Designing a minibinder against a Rhodococcus dioxygenase ferredoxin subunit

The target is the naphthalene 1,2-dioxygenase system ferredoxin subunit from unclassified Rhodococcus, possibly just one domain of it.

Target sequence: MNVPETDGEQLAGKLIRVGTVAAFVERNERVVTTVDGQEILVLAAGETIYAVGSRCTHLPFRLVQGPLVEETVEIECLLHQGRFSLETGEATRKPCRKPIPTYRVVQVDGEVYVDATRRIHSDRNP

Starting minibinder, 63 residues: RRMTPREVAEEVVDFARQEGENRRERRRIARELLDEVLREHPDQYDRRKARRIRRLIRRLLRQ

Every structure and every outcome described here is computed by a model; none has been measured in the lab.

1. The first variant carries two mutations in the binder's helix 1, F15W and Q18K. It ranks higher than the parent, meaning the best design so far, which here is the starting design. In the parent, F15 sits against the target's P60, and Q18 hydrogen-bonds to the target's R55. In the variant, W15 reaches both P60 and R55, while K18 lies against the target's E39. A plausible reason is that the larger aromatic ring covers more surface and the lysine's positive charge suits the acidic E39, though the two effects can't be separated. Both mutations carry forward.

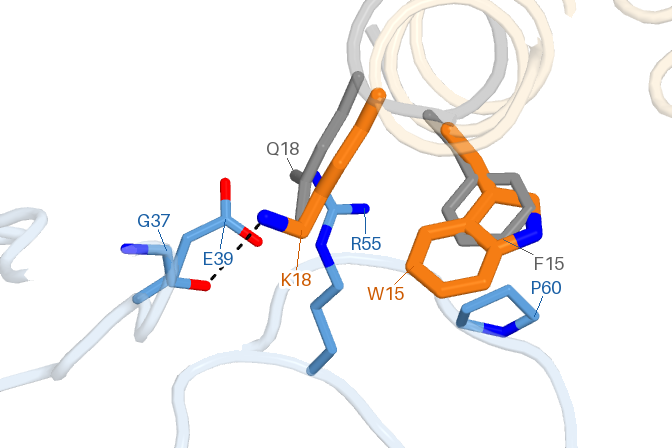
Close-up of F15W and Q18K, with the old side chains in gray, the new ones in orange and the target's G37, E39, R55 and P60 in blue. These views use one predicted model apiece and draw its polar contacts as dashes; the text counts only contacts that most of the models share.

2. The next variant pairs V8L in helix 1 with E36D in helix 2. It is expected to be a far weaker binder than the parent. V8 makes only slight contact with the target's F61, and the longer L8 makes a fuller one. At the other site, E36 rests on the target's L59, whereas D36 hardly reaches it. The shorter acid may therefore cost some contact, but with both positions changed at once, neither mutation can be blamed alone. The parent is unchanged.

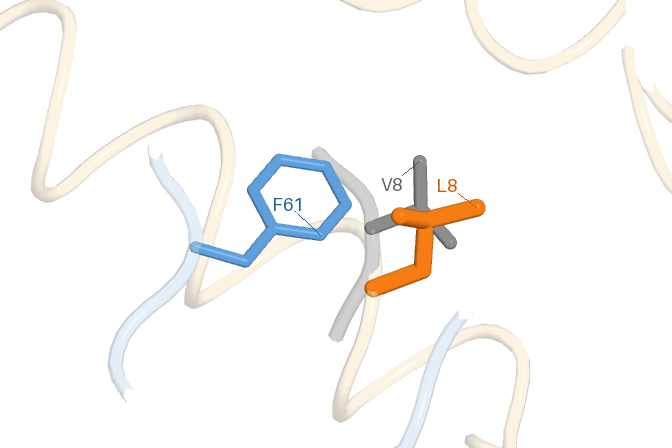
Close-up of V8L beside the target's F61.

3. This variant makes one change in helix 1, E11Y. It is predicted to weaken binding by a large margin. In the parent, E11 is a busy residue: it lies against the target's F61 and R62, forms a salt bridge with R62 and hydrogen-bonds to that residue's backbone. For Y11 the model gives no placement it is sure of, so its new contacts can't be read. The likeliest cost is charge, since a neutral tyrosine can't form a salt bridge with R62. E11 stays.

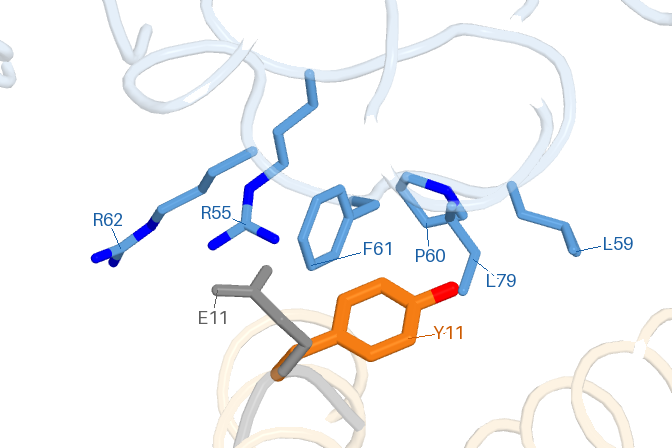
Close-up of E11Y with the target's R55, L59, P60, F61, R62 and L79.

4. Here the mutation is E40R, near the end of helix 2. The variant comes out far behind in the prediction. E40 hydrogen-bonds to two target histidines, H58 and H80, and also lies against H80. The modelled position of R40 is too uncertain to say what replaces those contacts. Arginine swaps a negative charge for a positive one and is larger, so it probably can't stand in for the glutamate between the two histidines. The parent keeps E40.

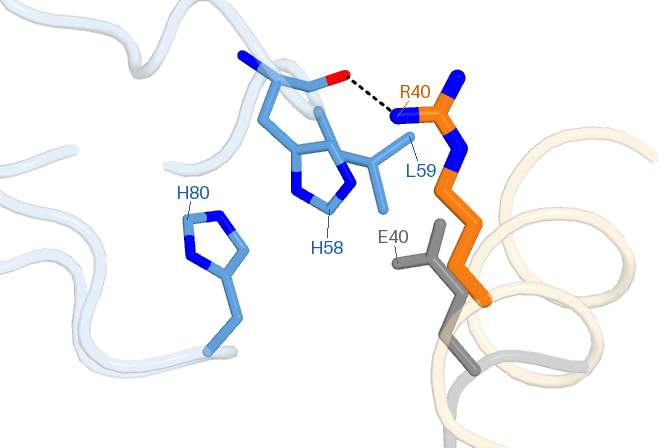
Close-up of E40R with the target's H58, L59 and H80.

5. The mutation in this variant is E36R, in the middle of helix 2. It ranks higher than the parent. Before and after, the residue lies against the target's L59, so the listed contacts don't show where the gain comes from. One possibility is that arginine's longer side chain covers the leucine better, but that is a guess. R36 joins W15 and K18 in the parent.

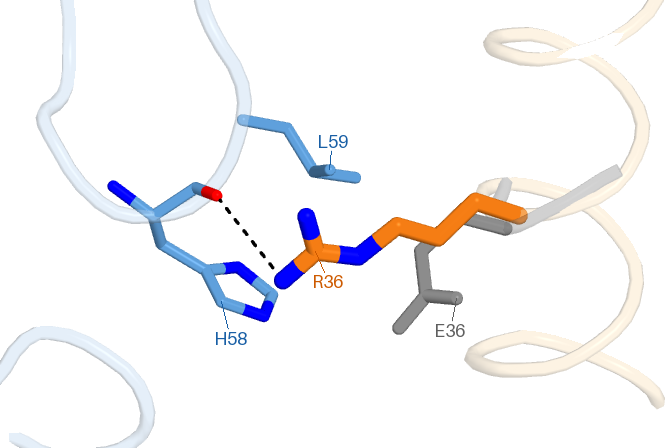
Close-up of E36R with the target's H58 and L59.

6. Now the change is at the binder's first residue, in the loop leading into helix 1: R1W. The variant ranks far lower than the parent. R1 lies along the target's L78, while W1 settles into no lasting contact with the target at all. Tryptophan is large and hydrophobic, yet size is no help when the side chain finds nothing to rest on. The lost contact fits the direction of the result, though it may not account for all of a drop this large. R1 stays.

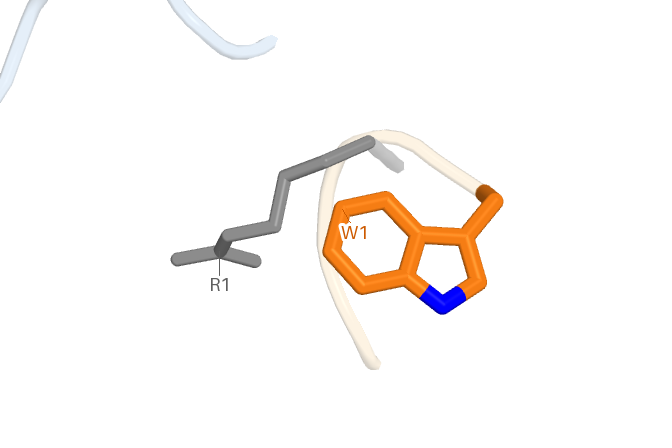
Close-up of R1W, with the old binder laid onto the new pose and no target residue close enough to be drawn.

7. This variant returns to helix 2 with R36Y. It is predicted to weaken binding strongly. Y36 still lies against the target's L59, just as R36 does, so contact with the leucine isn't what goes missing. What does disappear is a neighboring interaction, the hydrogen bond from the binder's E40 to the target's H58. The rigid aromatic ring may disturb its surroundings in a way the flexible arginine doesn't. R36 remains in the parent.

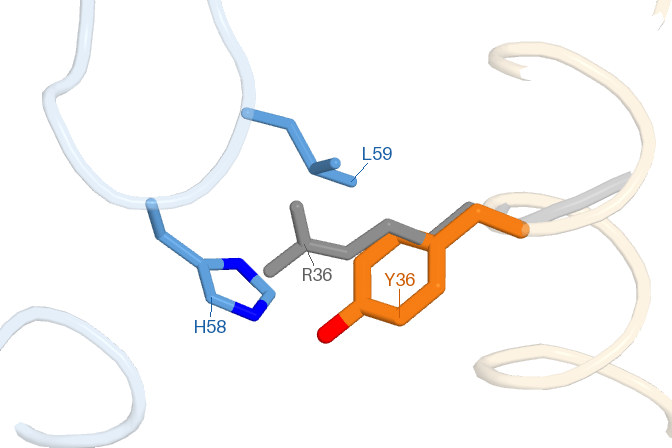
Close-up of R36Y with the target's H58 and L59.

8. Two mutations come together here, M3L in the loop before helix 1 and E40M in helix 2. The variant comes out far behind the parent in the prediction. L3 keeps all of M3's contacts, with the target's F61, L78 and L79. E40 gives up its hydrogen bond to the target's H58, and M40 merely lies against that histidine. Elsewhere, the binder's R1 gains a hydrogen bond to the target's Q65, and H41 gains one to the backbone of L79, but these don't rescue the design. Methionine's lack of charge is a likely part of the problem, though the pairing leaves M3L's share unknown. Neither mutation is kept.

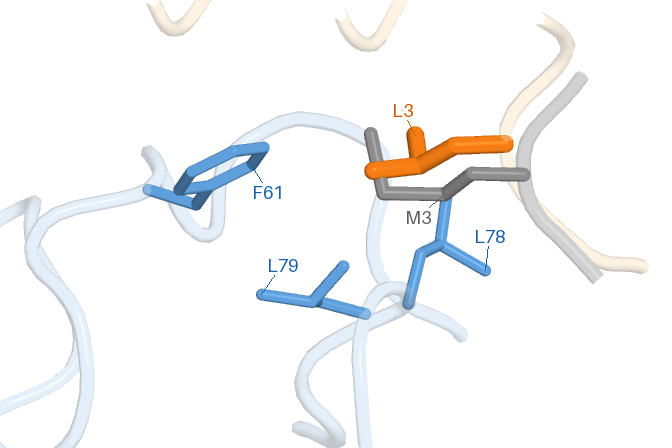
Close-up of M3L with the target's F61, L78 and L79.

9. The single mutation W15I changes helix 1. The variant is expected to be a much weaker binder. W15 spans the target's R55 and P60 in the parent, but I15 has no reliably modelled position. Isoleucine is hydrophobic too, so the loss suggests that greasiness alone isn't enough here; the size and flat aromatic face of tryptophan probably matter. W15 stays.

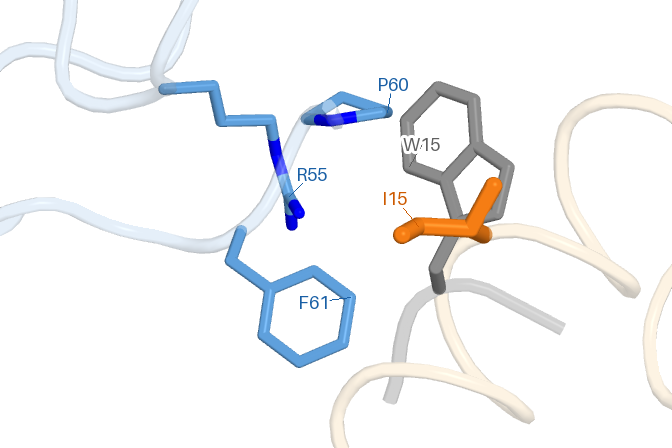
Close-up of W15I with the target's R55, P60 and F61.

10. In this variant, helix 2 carries R36K. It ranks level with the parent. K36 lies against the target's L59 as R36 does, and the binder's H41 picks up a hydrogen bond to the backbone of L79, without any visible benefit to the ranking. Lysine and arginine are both long, flexible and positively charged, which may be why one can replace the other. With nothing gained, the parent keeps R36.

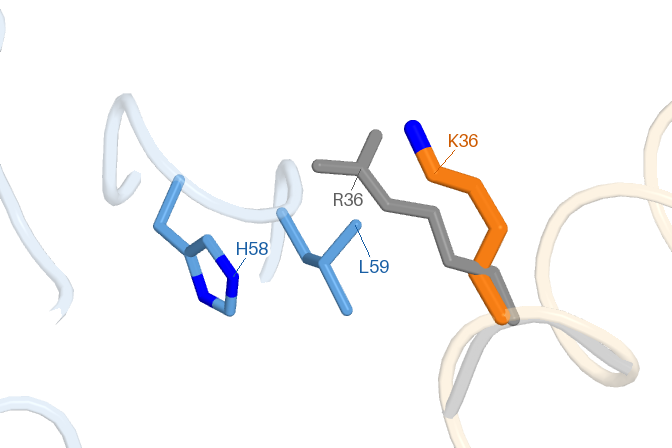
Close-up of R36K with the target's H58 and L59.

11. The mutation H41M falls in the loop just after helix 2. This variant is predicted to strengthen binding. Both H41 and M41 lie against the target's L79 and H80, so the list of contacts is the same and doesn't explain the gain. Methionine's flexible, hydrophobic side chain may simply suit the leucine better than the more polar histidine does. M41 enters the parent.

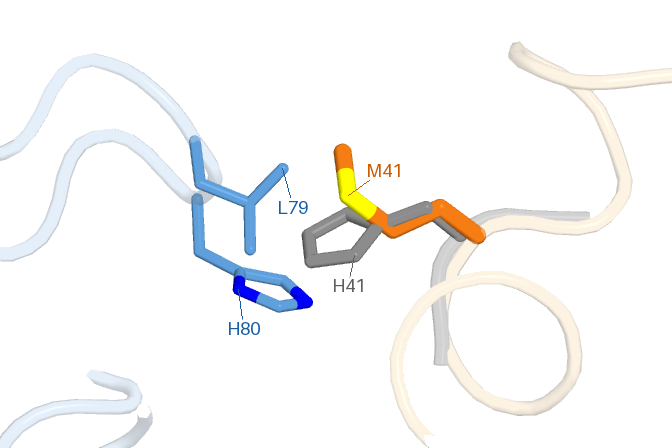
Close-up of H41M with the target's L79 and H80.

12. This variant combines D14W in helix 1 with L33V in helix 2. It ranks far lower than the parent. D14 forms salt bridges with the target's R55 and R62, and L33 fills in against L59, P60 and F61. Neither new side chain has a dependable modelled position. Tryptophan has no charge to offer the two arginines, and valine is smaller than leucine, so either change could hurt; their shares can't be told apart. Both are dropped.

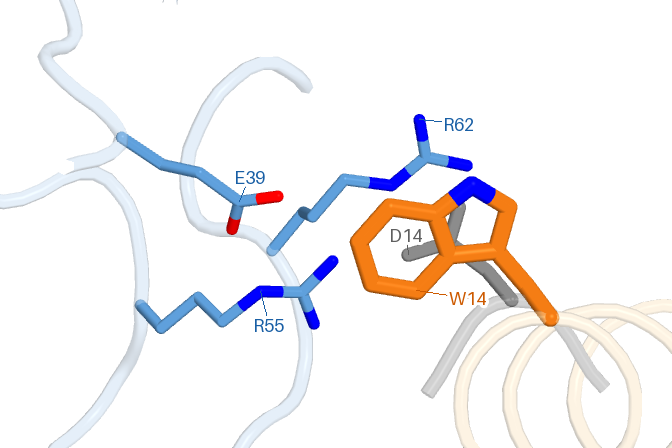
Close-up of D14W with the target's E39, R55 and R62.

13. V8W in helix 1 and M41T in the loop after helix 2 are tested together. The variant is expected to bind far more weakly. V8 touches the target's F61, but W8 contacts L79 instead. T41 still lies against L79 and H80, as M41 does. The bulky tryptophan may be too large for valine's place, while threonine is smaller and more polar than methionine. The result can't be assigned to either one, and the parent stands.

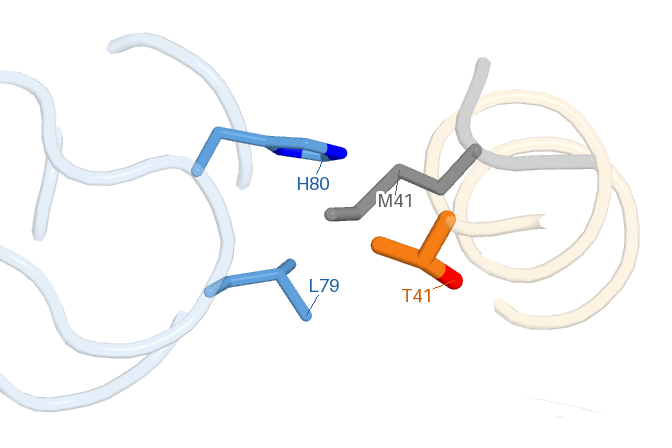
Close-up of M41T with the target's L79 and H80.

14. E11I in helix 1 is paired with M41L in the loop after helix 2. The variant falls far behind in the prediction. The parent's E11 holds the target's R62 through a salt bridge and a backbone hydrogen bond, and M41 covers L79 and H80. The model is unsure where either replacement goes. Isoleucine can't pair with R62's charge, which probably contributes, but M41L's effect stays hidden behind it. Neither mutation carries forward.

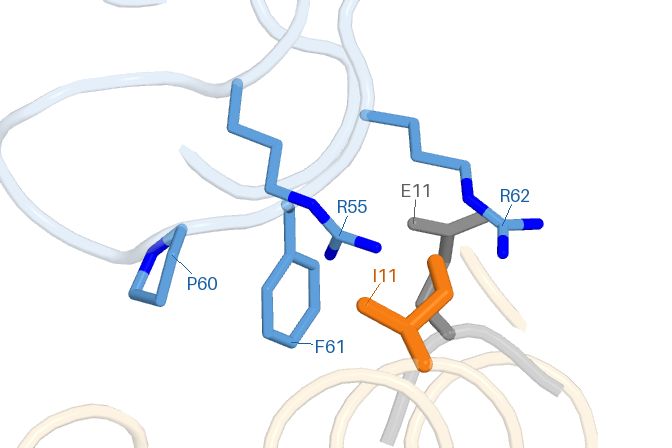
Close-up of E11I with the target's R55, P60, F61 and R62.

15. The mutation Q44M lies further along the same loop. The variant ranks lower than the parent, by a clear but not a large margin. Neither Q44 nor M44 holds a lasting contact with the target, so the interface offers no explanation. Q44 is retained.

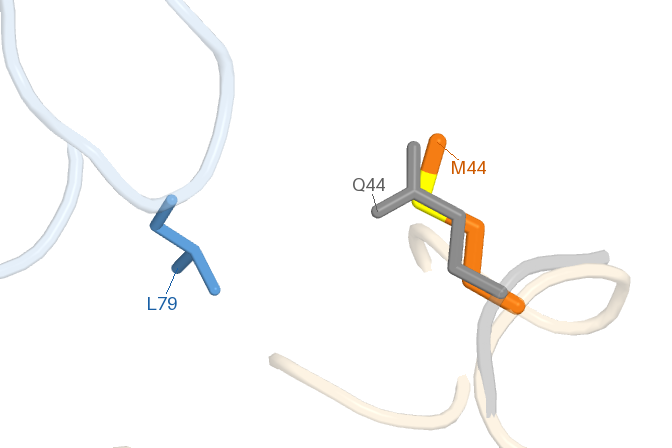
Close-up of Q44M with the target's L79.

16. This variant joins D14Y in helix 1 to M41F in the loop after helix 2. It is predicted to weaken binding by a wide margin. Y14 still lies against the target's R62, but D14's salt bridges with R55 and R62 are gone. F41 keeps M41's contacts with L79 and H80. Around them, the binder's R2 gains a hydrogen bond to Q81 and Y45 gains contact with L79, while E40 loses its hydrogen bond to H80. The missing negative charge at position 14 is a likely cost, though M41F may add its own. Neither change is adopted.

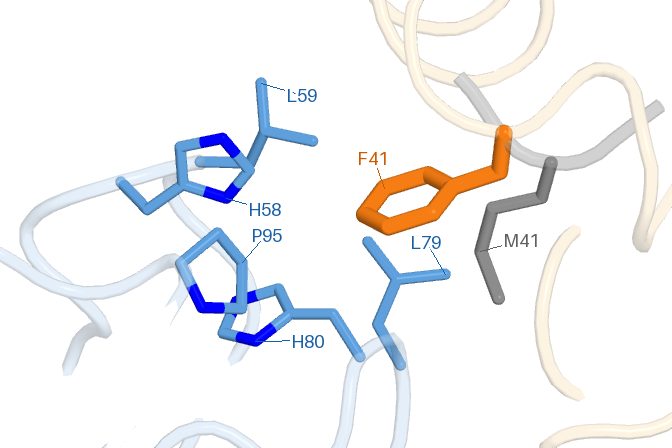
Close-up of M41F with the target's H58, L59, L79, H80 and P95.

The best design overall is the parent as it stood after H41M, with F15W, Q18K, E36R and H41M all in place. It is predicted to bind far more strongly than the starting design, and its interface is modelled with confidence.

Final sequence: RRMTPREVAEEVVDWARKEGENRRERRRIARELLDRVLREMPDQYDRRKARRIRRLIRRLLRQ

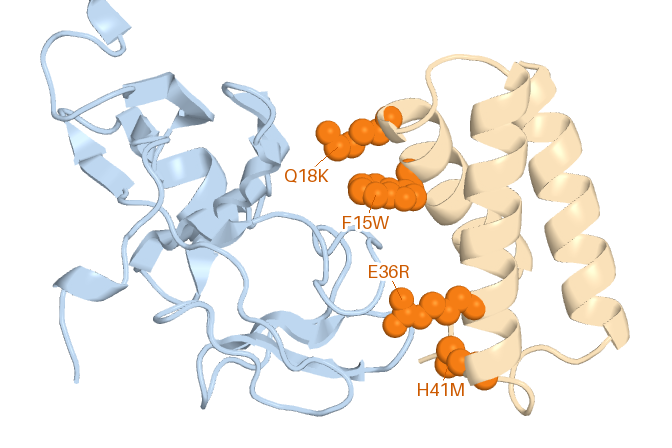
The whole final complex, with the target in pale blue, the binder in pale orange and the side chains that differ from the start as orange spheres.

What does this target want from a binder? The predictions favor negative charge facing its R55 and R62. E11 is the clearest case, since tyrosine alone costs a great deal there. D14 looks similar, but its replacements were only tested alongside other mutations. E40, next to H58 and H80, is also best left as glutamate: arginine alone does badly, and methionine fares no better in a pair.

Around P60, the predictions favor a broad aromatic at position 15 and count against isoleucine. Lysine at 18, near the acidic E39, looks promising, but it arrived together with W15. At 36, beside L59, a long, positively charged side chain does best, with arginine and lysine level, and tyrosine is one to avoid.

The hydrophobic patch of L59, F61, L78 and L79 is met by M3, V8, V12, L33, V37 and M41. Methionine beats histidine at 41, while leucine, threonine and phenylalanine there appear only in losing pairs. Changes at 3, 8 and 33 also failed only in company, so keeping those residues is cautious advice, and 12 and 37 were never tested. Finally, adding hydrophobic bulk where it finds no partner, as with tryptophan at position 1, isn't favored.